The target is a bacterial DUF5615 family PIN-like protein.

Target sequence: MKPLDFPLLADENIHPEVIVYLRESGYDIVSVSERGLSGQSDDAILNIAFQDRRIILTHDSDFGRLAILQDLPFVGIIYLRPGHIQASFTIKTIEVIQKQALSVQEKFILVAERTGNSVKIRLRQR

Starting antibody Fv: VH: EVQLVESGGNLVQPGGSLRLSCEVSGFTLSEYVMSWVRQAPGQGLEWLSIIYTLSVTHYAESVKDRFTISRPDSKNTLYLQMNSLRAEDTGTYFCARPDPGLGGAIAVWGQGTTVTVSS VL: DIQMTQSPSSLSASVGDRVTITCQASQDISNRLNWYQQKPGKAPKLLIYGASRLHTGVSSKFSGSGSGTHFTLTISSLQPEDIATYYCQQNYIPYISFGGGTKVEIK

This is the structural model for those sequences.
Amino acid sequence: MKPLDFPLLADENIHPEVIVYLRESGYDIVSVSERGLSGQSDDAILNIAFQDRRIILTHDSDFGRLAILQDLPFVGIIYLRPGHIQASFTIKTIEVIQKQALSVQEKFILVAERTGNSVKIRLRQR
Amino acid sequence: EVQLVESGGNLVQPGGSLRLSCEVSGFTLSEYVMSWVRQAPGQGLEWLSIIYTLSVTHYAESVKDRFTISRPDSKNTLYLQMNSLRAEDTGTYFCARPDPGLGGAIAVWGQGTTVTVSS
Amino acid sequence: DIQMTQSPSSLSASVGDRVTITCQASQDISNRLNWYQQKPGKAPKLLIYGASRLHTGVSSKFSGSGSGTHFTLTISSLQPEDIATYYCQQNYIPYISFGGGTKVEIK
């Protein structure tokens, strides 16, 4: 499967316009805010995503750290960096993920880091 | 009834400009994803551009930097501004409405408007 | 970009024949493949979306299958009204692409 084939749970730091863009592009995405989960701890969000069989889309590095260091169950994590006030910046980062010929299984962590106009992707498959 | 009606197709010289219009009825244009698709005579379909509800746009590489998709808020009209036209831009241009409920497939098409780029 | 390769580019079959058209993607597109029928001088008509889901109002003689990189459209019993060009299309990435088309004719 490709990373974005999984159902997504967008962390509350993901710009609302990014969520609309992905949903209009036909991806299965819900947000922490839409699920009434705002203010929950990262470990609670990680557990809810796992129970719902969703991967986490986030600007927060703590989800990957928690999953690995505390050996918590997860389906997948997509970590986009940096965060940005303009959704178009983050959408461009996501477009690079969309274009890559990546194949993943459950328990993956994908880091997409944008610097200027380039995006570096690192994948960890567990 | 949902309808898409294209207009503005014409004969134009290479290097010229042309603006296509797509008037919509039966829905609120600003609430939908919209797209342009063209077809050269005797050839296949070629996607050109898409505009999302929050005005994010994407373009095919063949038309990037020459074509601009837009939909001013005060109108029920989608536009395609075409600059620096080339002979290979000749074809029929369709207005299209992708449907997120159909996974982004295009169930609603206009009947097309014809653009000819010739000296 | 994702290239979509259709085959054959054209075919001729007899009335009542089962016709199969194939489409290959240059990379995994999951099930985000759509099939369109286009008759001469007309706009395309959506037949199948999501690789295998029949669009409302489309005859059940059309069926789609496949996922990943290889997809097929099947016409169970070809009739004169099925003379058209058929296109596959991916919308897995925002840069949409169509296959080159398959022209279907009656012998």
């Amino acid at each position: 499967m490709k990373p974005l084939d999984f159902p997504l749970l967008a962390d509350e730091n993901i710009h609302p316009e990014v969520i609309v863009y992905l949903r209009e592009s036909g991806y299965d995405i819900v947000s922490v805010s839409e699920r009434g989960l705002s203010g929950q701890s990262d470990d609670a969000i990680l557990n809810i995503a796992f129970q719902d069989r969703r991967i986490i889309l986030t600007h927060d590095s703590d989800f990957g750290r928690l999953a690995i260091l505390q050996d918590l169950p997860f389906v997948g994590i997509i970590y986009l960096r940096p965060g940005h006030i303009q959704a178009s910046f983050t959408i461009k980062t996501i477009e690079v993920i969309q274009k890559q010929a990546l194949s993943v299984q459950e328990k993956f962590i994908l880091v997409a880091e944008r610097t200027g106009n380039s995006v570096k992707i690192r994948l960890r498959q567990r | 009834e949902v309808q898409l009606v294209e207009s503005g197709g014409n004969l134009v010289q290479p290097g010229g400009s042309l603006r296509l219009s797509c008037e919509v009825s039966g829905f609120t244009l600003s609430e939908y994803v919209m797209s342009w698709v063209r077809q050269a005579p005797g050839q296949g379909l070629e996607w050109l551009s898409i505009i999302y509800t929050l005005s994010v746009t994407h373009y095919a590489e063949s038309v990037k930097d020459r074509f601009t998709i837009s939909r001013p808020d005060s109108k029920n009209t989608l536009y395609l501004q075409m600059n620096s036209l080339r002979a290979e831009d000749t074809g029929t241009y369709f207005c299209a409405r992708p449907d997120p409920g159909l996974g982004g497939a295009i169930a609603v098409w206009g009947q097309g408007t014809t653009v000819t780029v010739s000296s | 970009d994702i290239q979509m390769t259709q085959s054959p580019s054209s075919l001729s079959a007899s009335v009542g024949d089962r016709v199969t058209i194939t489409c290959q993607a240059s990379q995994d597109i999951s099930n985000r493949l759509n099939w369109y029928q286009q008759k001469p001088g007309k706009a395309p008509k959506l037949l199948i979306y999501g690789a295998s889901r029949l669009h409302t109002g489309v005859s059940s003689k059309f069926s789609g299958s496949g996922s990943g990189t290889h997809f097929t459209l099947t016409i169970s019993s070809l009739q004169p009204e099925d003379i058209a060009t058929y296109y596959c299309q991916q919308n897995y990435i925002p840069y949409i692409s169509f296959g080159g088309g398959t022209k279907v004719e009656i012998k």

All structures and outcomes here were computed rather than measured, so real binding could differ.

The first trial was L:I93V, in CDR-L3, where the isoleucine rested against Q98. (H: and L: mark the binder's heavy and light chains, unprefixed residues are the target's, and each chain is numbered sequentially.) The swap gave a predicted gain and became the parent, the design on which further swaps were made. Valine touched S25 and made a backbone hydrogen bond to Q98. Nearby, L:Y95 gained a hydrogen bond to K99, while L:Y92 lost its backbone bond to Y27. The smaller side chain may have let the loop settle better.

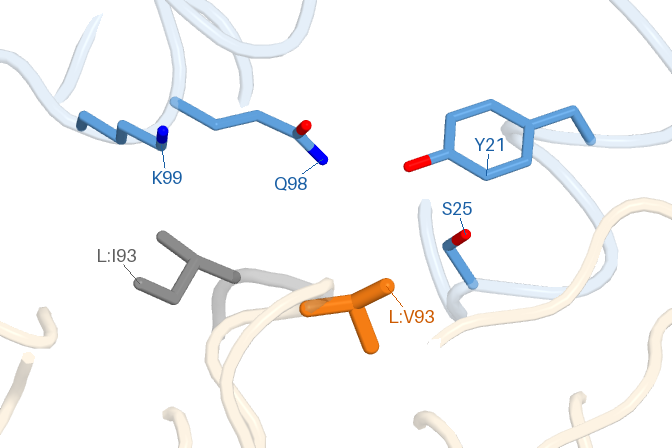
L:I93V beside Y21, S25, Q98 and K99, with the old side chain gray, the new one orange and target residues blue. Each close-up shows one of several predicted models, with close polar atoms joined by dashes; the text follows the consensus of the predictions, so the two can differ.

Next came L:S30R/L:Y95I. The CDR-L1 serine only grazed D5, while the CDR-L3 tyrosine lay against K99 and hydrogen bonded to it. The predicted loss was large, and the parent stayed. The variant could not be placed reliably on the target. Removing the tyrosine's ring and hydroxyl is a plausible cause, but the bulky arginine could also have contributed.

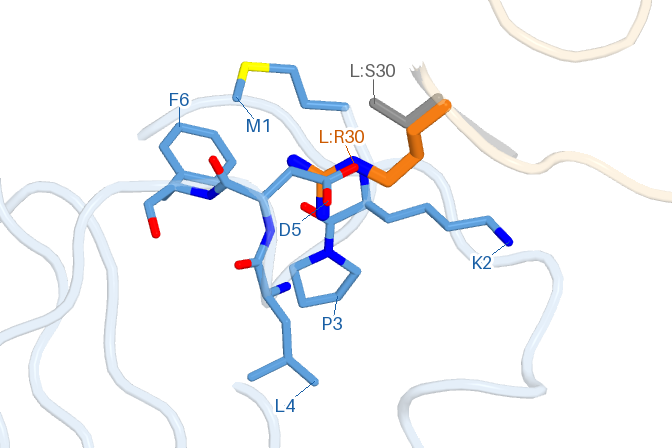
L:S30R laid onto the parent's pose, near target residues M1 through F6.

H:T53L changed a CDR-H2 threonine that sat against E24 and hydrogen bonded to it through both backbone and side chain. This variant was predicted to bind far more weakly and was dropped. No dependable binding geometry emerged. Leucine has no hydroxyl to offer a carboxylate, and its greasy bulk probably suited that spot poorly.

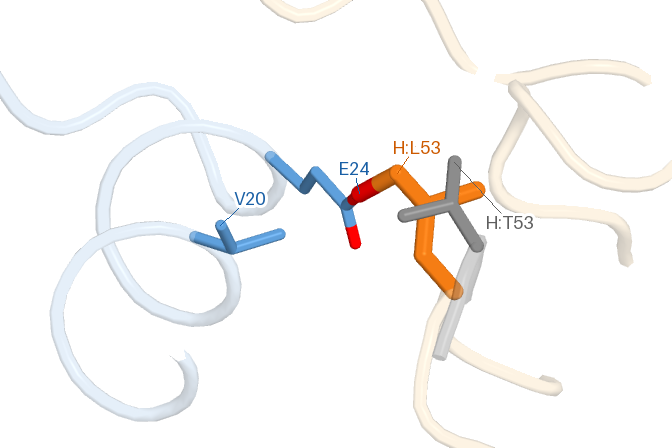
H:T53L with target residues V20 and E24.

H:T53N/L:Y92S replaced the same E24-binding threonine along with a CDR-L3 tyrosine that leaned on K2 and Q98. The result was a large predicted loss, leaving the parent in place. With the complex uncertain, neither swap could be singled out. Asparagine can donate hydrogen bonds, though with a different reach from threonine, and serine gives up most of tyrosine's contact surface.

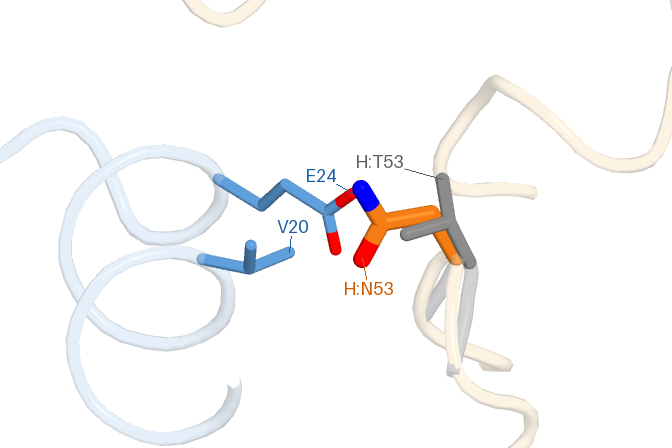
H:T53N overlaid on the parent's pose beside V20 and E24.

L:Y92R then changed that tyrosine alone, at its contact with K2 and Q98. Predicted binding fell sharply, and the swap was discarded. There was no trustworthy structure to inspect, but a positive side chain beside the target's K2 may have been repelled.

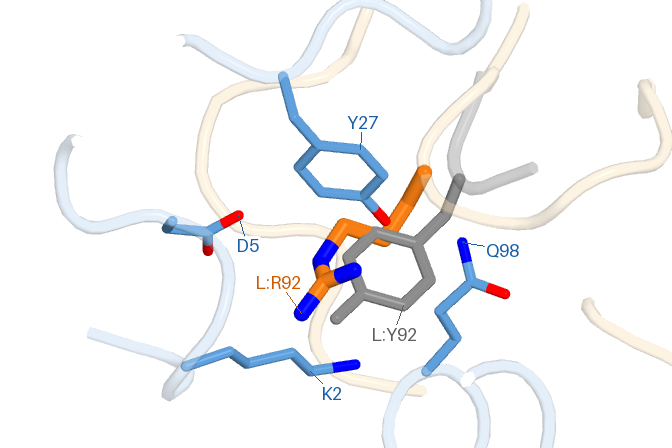
L:Y92R laid onto the parent's pose among K2, D5, Y27 and Q98.

H:V56L/L:Y92D combined another replacement of this tyrosine with a swap in CDR-H2, where the valine just brushed I91. The pair was predicted to bind much more tightly and became the parent. H:L56 reached Y21, and L:D92 formed a salt bridge with K2 and a backbone hydrogen bond to Y27, despite lying near the negative D5. Elsewhere, L:R32 lost its bond to the G26 backbone and came close to the like-charged K2, and L:V93 left S25. Charge pairing and fuller hydrophobic contact probably outweighed these costs, though the trial did not separate the two swaps.

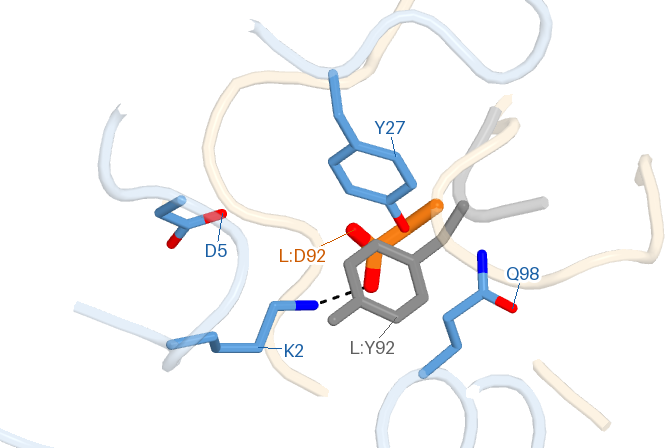
L:Y92D with target residues K2, D5, Y27 and Q98.

In CDR-H3, H:P100S replaced a proline that touched E24. Predicted binding was essentially unchanged, so the parent was kept. Serine made the same contact, suggesting that the proline ring was not essential there.

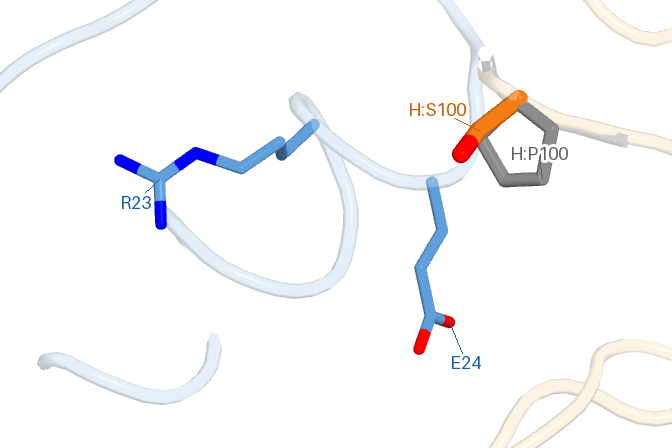
H:P100S beside R23 and E24.

H:Y52N/L:D92G altered a CDR-H2 tyrosine lying against Y21 and the aspartate paired with K2. A large predicted loss followed, and neither swap was retained. The Fv had no well-defined position on the target. Losing the aromatic contact, losing the salt bridge or loosening CDR-L3 with glycine could each have played a part.

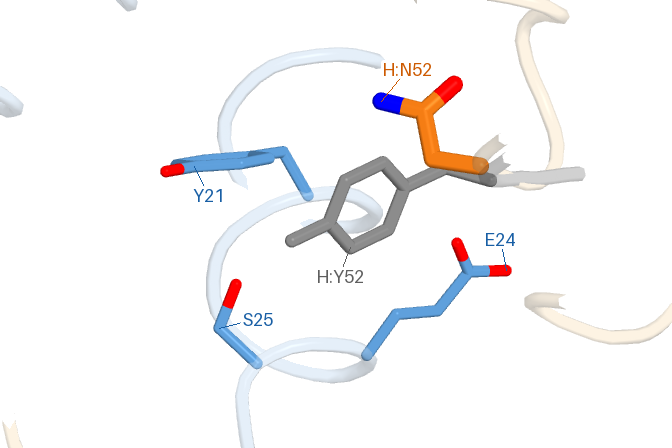
H:Y52N overlaid on the parent's pose near Y21, E24 and S25.

With H:L54I/L:P94Y, the swaps fell on a CDR-H2 leucine touching E17 and V20 and a CDR-L3 proline nestled against E95 and Q98. The variant was predicted to bind far more weakly and was set aside. Its placement was too uncertain to show new contacts. Tyrosine might have crowded the target helix or reshaped the loop, but this trial alone could not assign the blame.

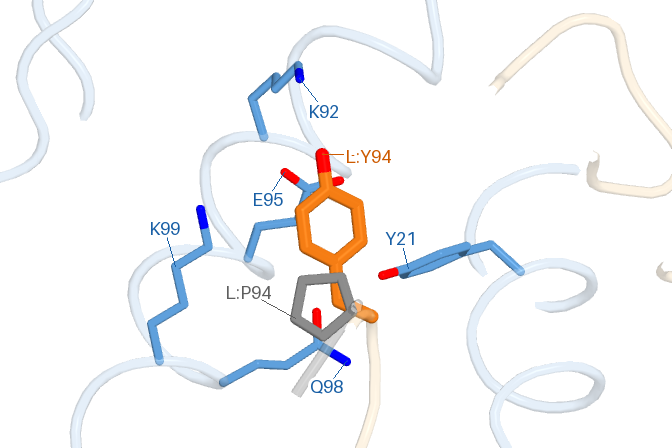
L:P94Y laid onto the parent's pose, with Y21, K92, E95, Q98 and K99.

L:I29Y changed a CDR-L1 isoleucine that had only marginal contact with K2. It produced a large predicted loss, and the parent stood. The tyrosine found no stable partner, and neighboring L:D28 lost both its packing and its backbone hydrogen bond with K2. New contacts from L:S30 to D5 and from L:V93 to S25 did not compensate. The isoleucine probably supported the loop shape that presented L:D28 to the target.

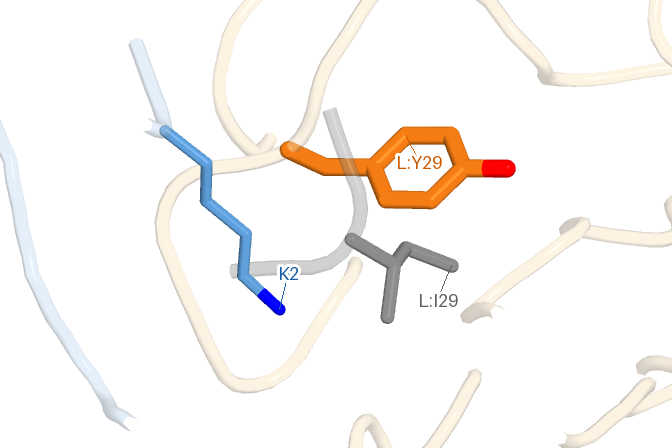
L:I29Y near target residue K2.

H:T53K returned to the threonine that held E24 through backbone and side chain. This was a predicted loss, so threonine stayed. Lysine kept the packing and the backbone bond, but the side-chain hydrogen bond disappeared and no salt bridge replaced it. L:P94 also lost touch with Q98. A short, well-placed hydroxyl apparently served E24 better than an opposite charge on a long, flexible chain.

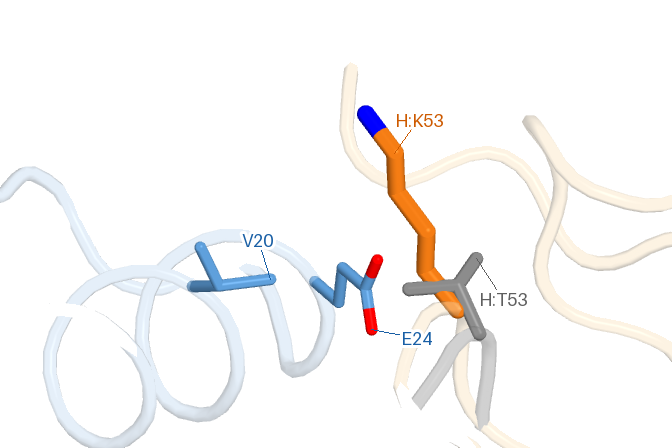
H:T53K with target residues V20 and E24.

L:S30Y/L:Y95L replaced a serine that, in this parent, hydrogen bonded to D5, and the tyrosine resting on K99. The pair was predicted to bind more weakly and was not carried forward. L:Y30 touched M1 and D5 without the hydrogen bond, L:L95 made no lasting contact, and L:D28 lost its hold on K2. The cost could have come from either loop or both.

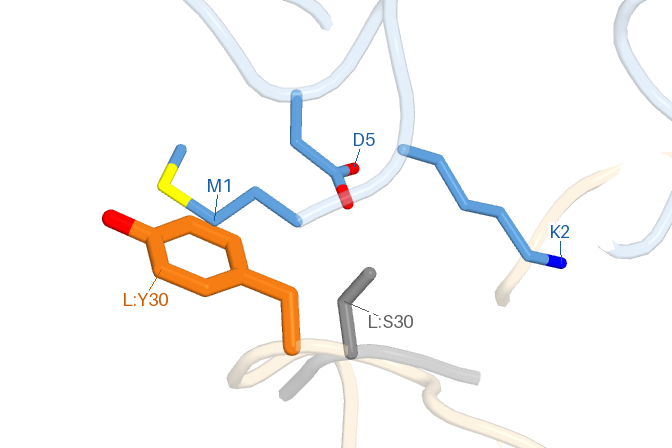
L:S30Y beside M1, K2 and D5.

Both swaps in H:Y52M/H:L54N lay in CDR-H2, where the tyrosine met Y21 and the leucine met E17 and V20. A predicted loss left the parent unchanged. The new side chains touched the same partners, but H:H58 lost its hydrogen bond to E95, and L:Y95 traded its K99 contact for a bond to E95. Flexible methionine and polar asparagine may have fitted the helix less well even while staying in contact.

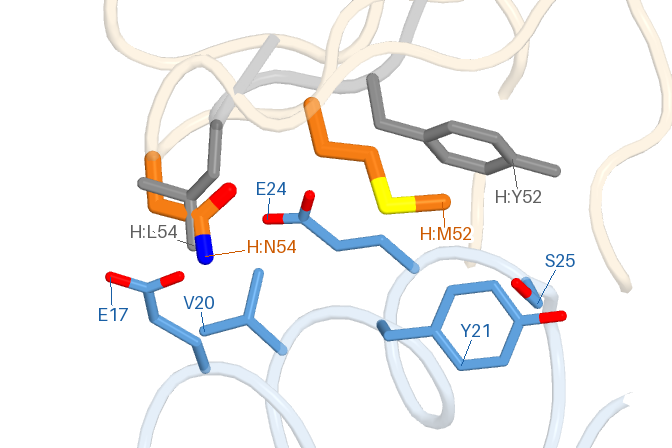
H:Y52M/H:L54N with E17, V20, Y21, E24 and S25.

H:L54I was then tried by itself, at the leucine contacting E17 and V20. It brought a predicted gain and became the parent. Isoleucine kept both partners and also reached Y21, so branching closer to the backbone seemed to fit this helix face better. The result also pointed to L:P94Y as the likely cause of the loss when the two were combined.

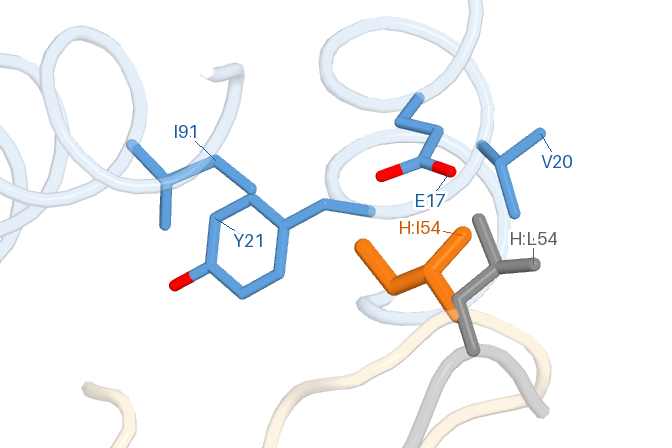
H:L54I among E17, V20, Y21 and I91.

H:P100R/L:D92Y changed the proline beside E24 and put tyrosine back in place of the aspartate bonded to K2 and Y27. This variant was predicted to bind more weakly and was dropped. Arginine touched E24 without forming a salt bridge, while tyrosine touched K2 but lacked both of the aspartate's bonds. L:S30 and L:R32 lost their bonds to D5, and H:I54 left Y21, although L:Q27 gained a hydrogen bond to K2 and L:R32 bonded to the S25 and G26 backbone. The lost charge pairs were a likely cause, but an effect of the arginine could not be excluded.

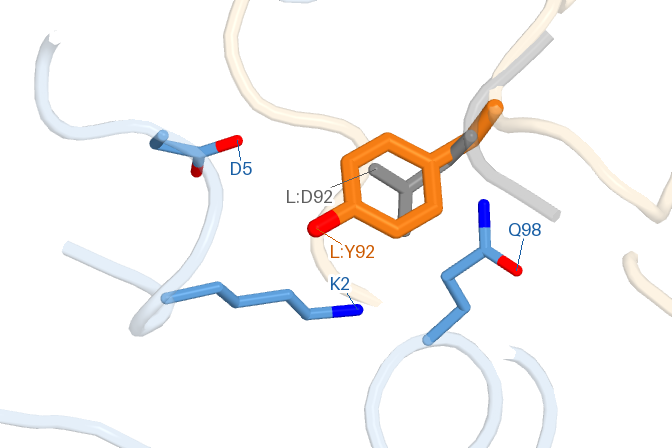
L:D92Y with target residues K2, D5 and Q98.

H:I54P replaced the isoleucine spanning E17, V20 and Y21. The predicted loss was large, and isoleucine was retained. No convincing complex was obtained. Proline restricts the backbone and removes its amide hydrogen, which may have distorted CDR-H2 right beside H:T53.

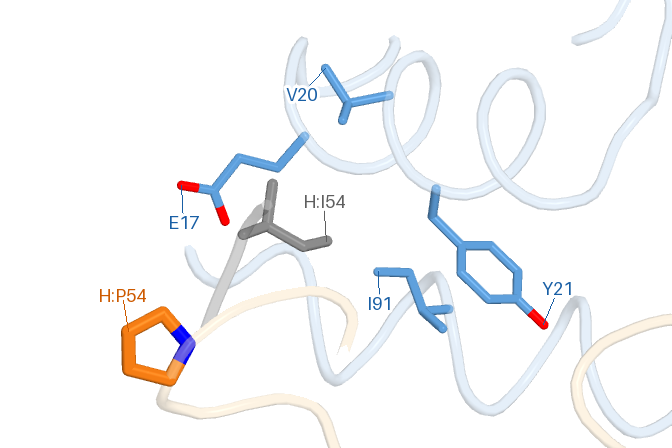
H:I54P overlaid on the parent's pose near E17, V20, Y21 and I91.

H:P100I put a branched hydrophobic residue in place of the proline touching E24. It made no appreciable difference to predicted binding, and the parent was kept. Isoleucine still contacted E24, while H:I54 lost its contact with Y21. As with serine, this CDR-H3 position seemed tolerant.

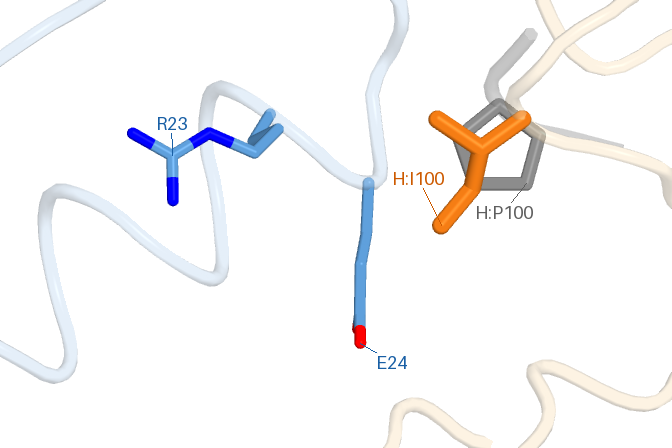
H:P100I beside R23 and E24.

The best design overall carried H:L54I/H:V56L/L:Y92D/L:I93V and was predicted to bind much more tightly than the start, with a confidently modelled interface.

Final Fv: VH: EVQLVESGGNLVQPGGSLRLSCEVSGFTLSEYVMSWVRQAPGQGLEWLSIIYTISLTHYAESVKDRFTISRPDSKNTLYLQMNSLRAEDTGTYFCARPDPGLGGAIAVWGQGTTVTVSS VL: DIQMTQSPSSLSASVGDRVTITCQASQDISNRLNWYQQKPGKAPKLLIYGASRLHTGVSSKFSGSGSGTHFTLTISSLQPEDIATYYCQQNDVPYISFGGGTKVEIK

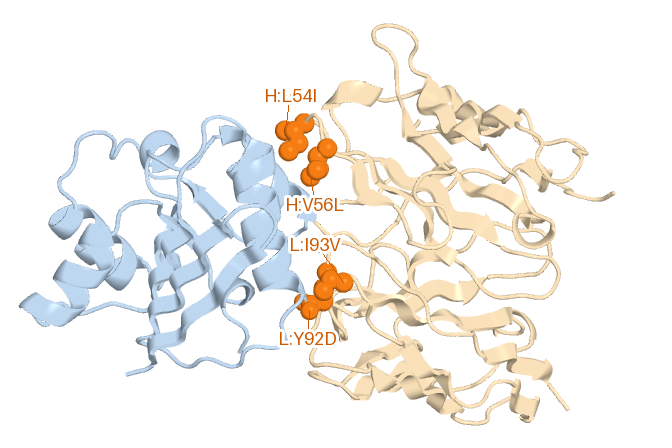
The whole final complex, with the target pale blue, the binder pale orange and the side chains changed by H:L54I/H:V56L/L:Y92D/L:I93V as orange spheres.

Against this target, the predictions favor a CDR-H2 that covers the helical patch around V20, Y21 and I91 with well-fitted hydrophobic side chains: tyrosine at H:52, isoleucine at H:54 and leucine at H:56, the last introduced only as part of a pair. The acidic residues flanking that patch suit well-placed hydrogen bond donors, with H:T53 serving E24 and H:H58 serving E95. H:100 appears more permissive, since proline, serine and isoleucine fared alike.

On the light chain, the predictions favor polar partners for the target's N-terminal stretch: aspartate at L:92 and the L:D28 backbone for K2, and L:S30 and L:R32 for D5. They also favor the smaller valine at L:93, with proline at L:94 against E95 and Q98 and tyrosine at L:95 against K99, although those last two were only changed alongside other swaps.

The clearest things to avoid, each a predicted loss on its own, are leucine or lysine at H:53, proline at H:54, arginine at L:92 and tyrosine at L:29, a position that seems to matter despite hardly meeting the target.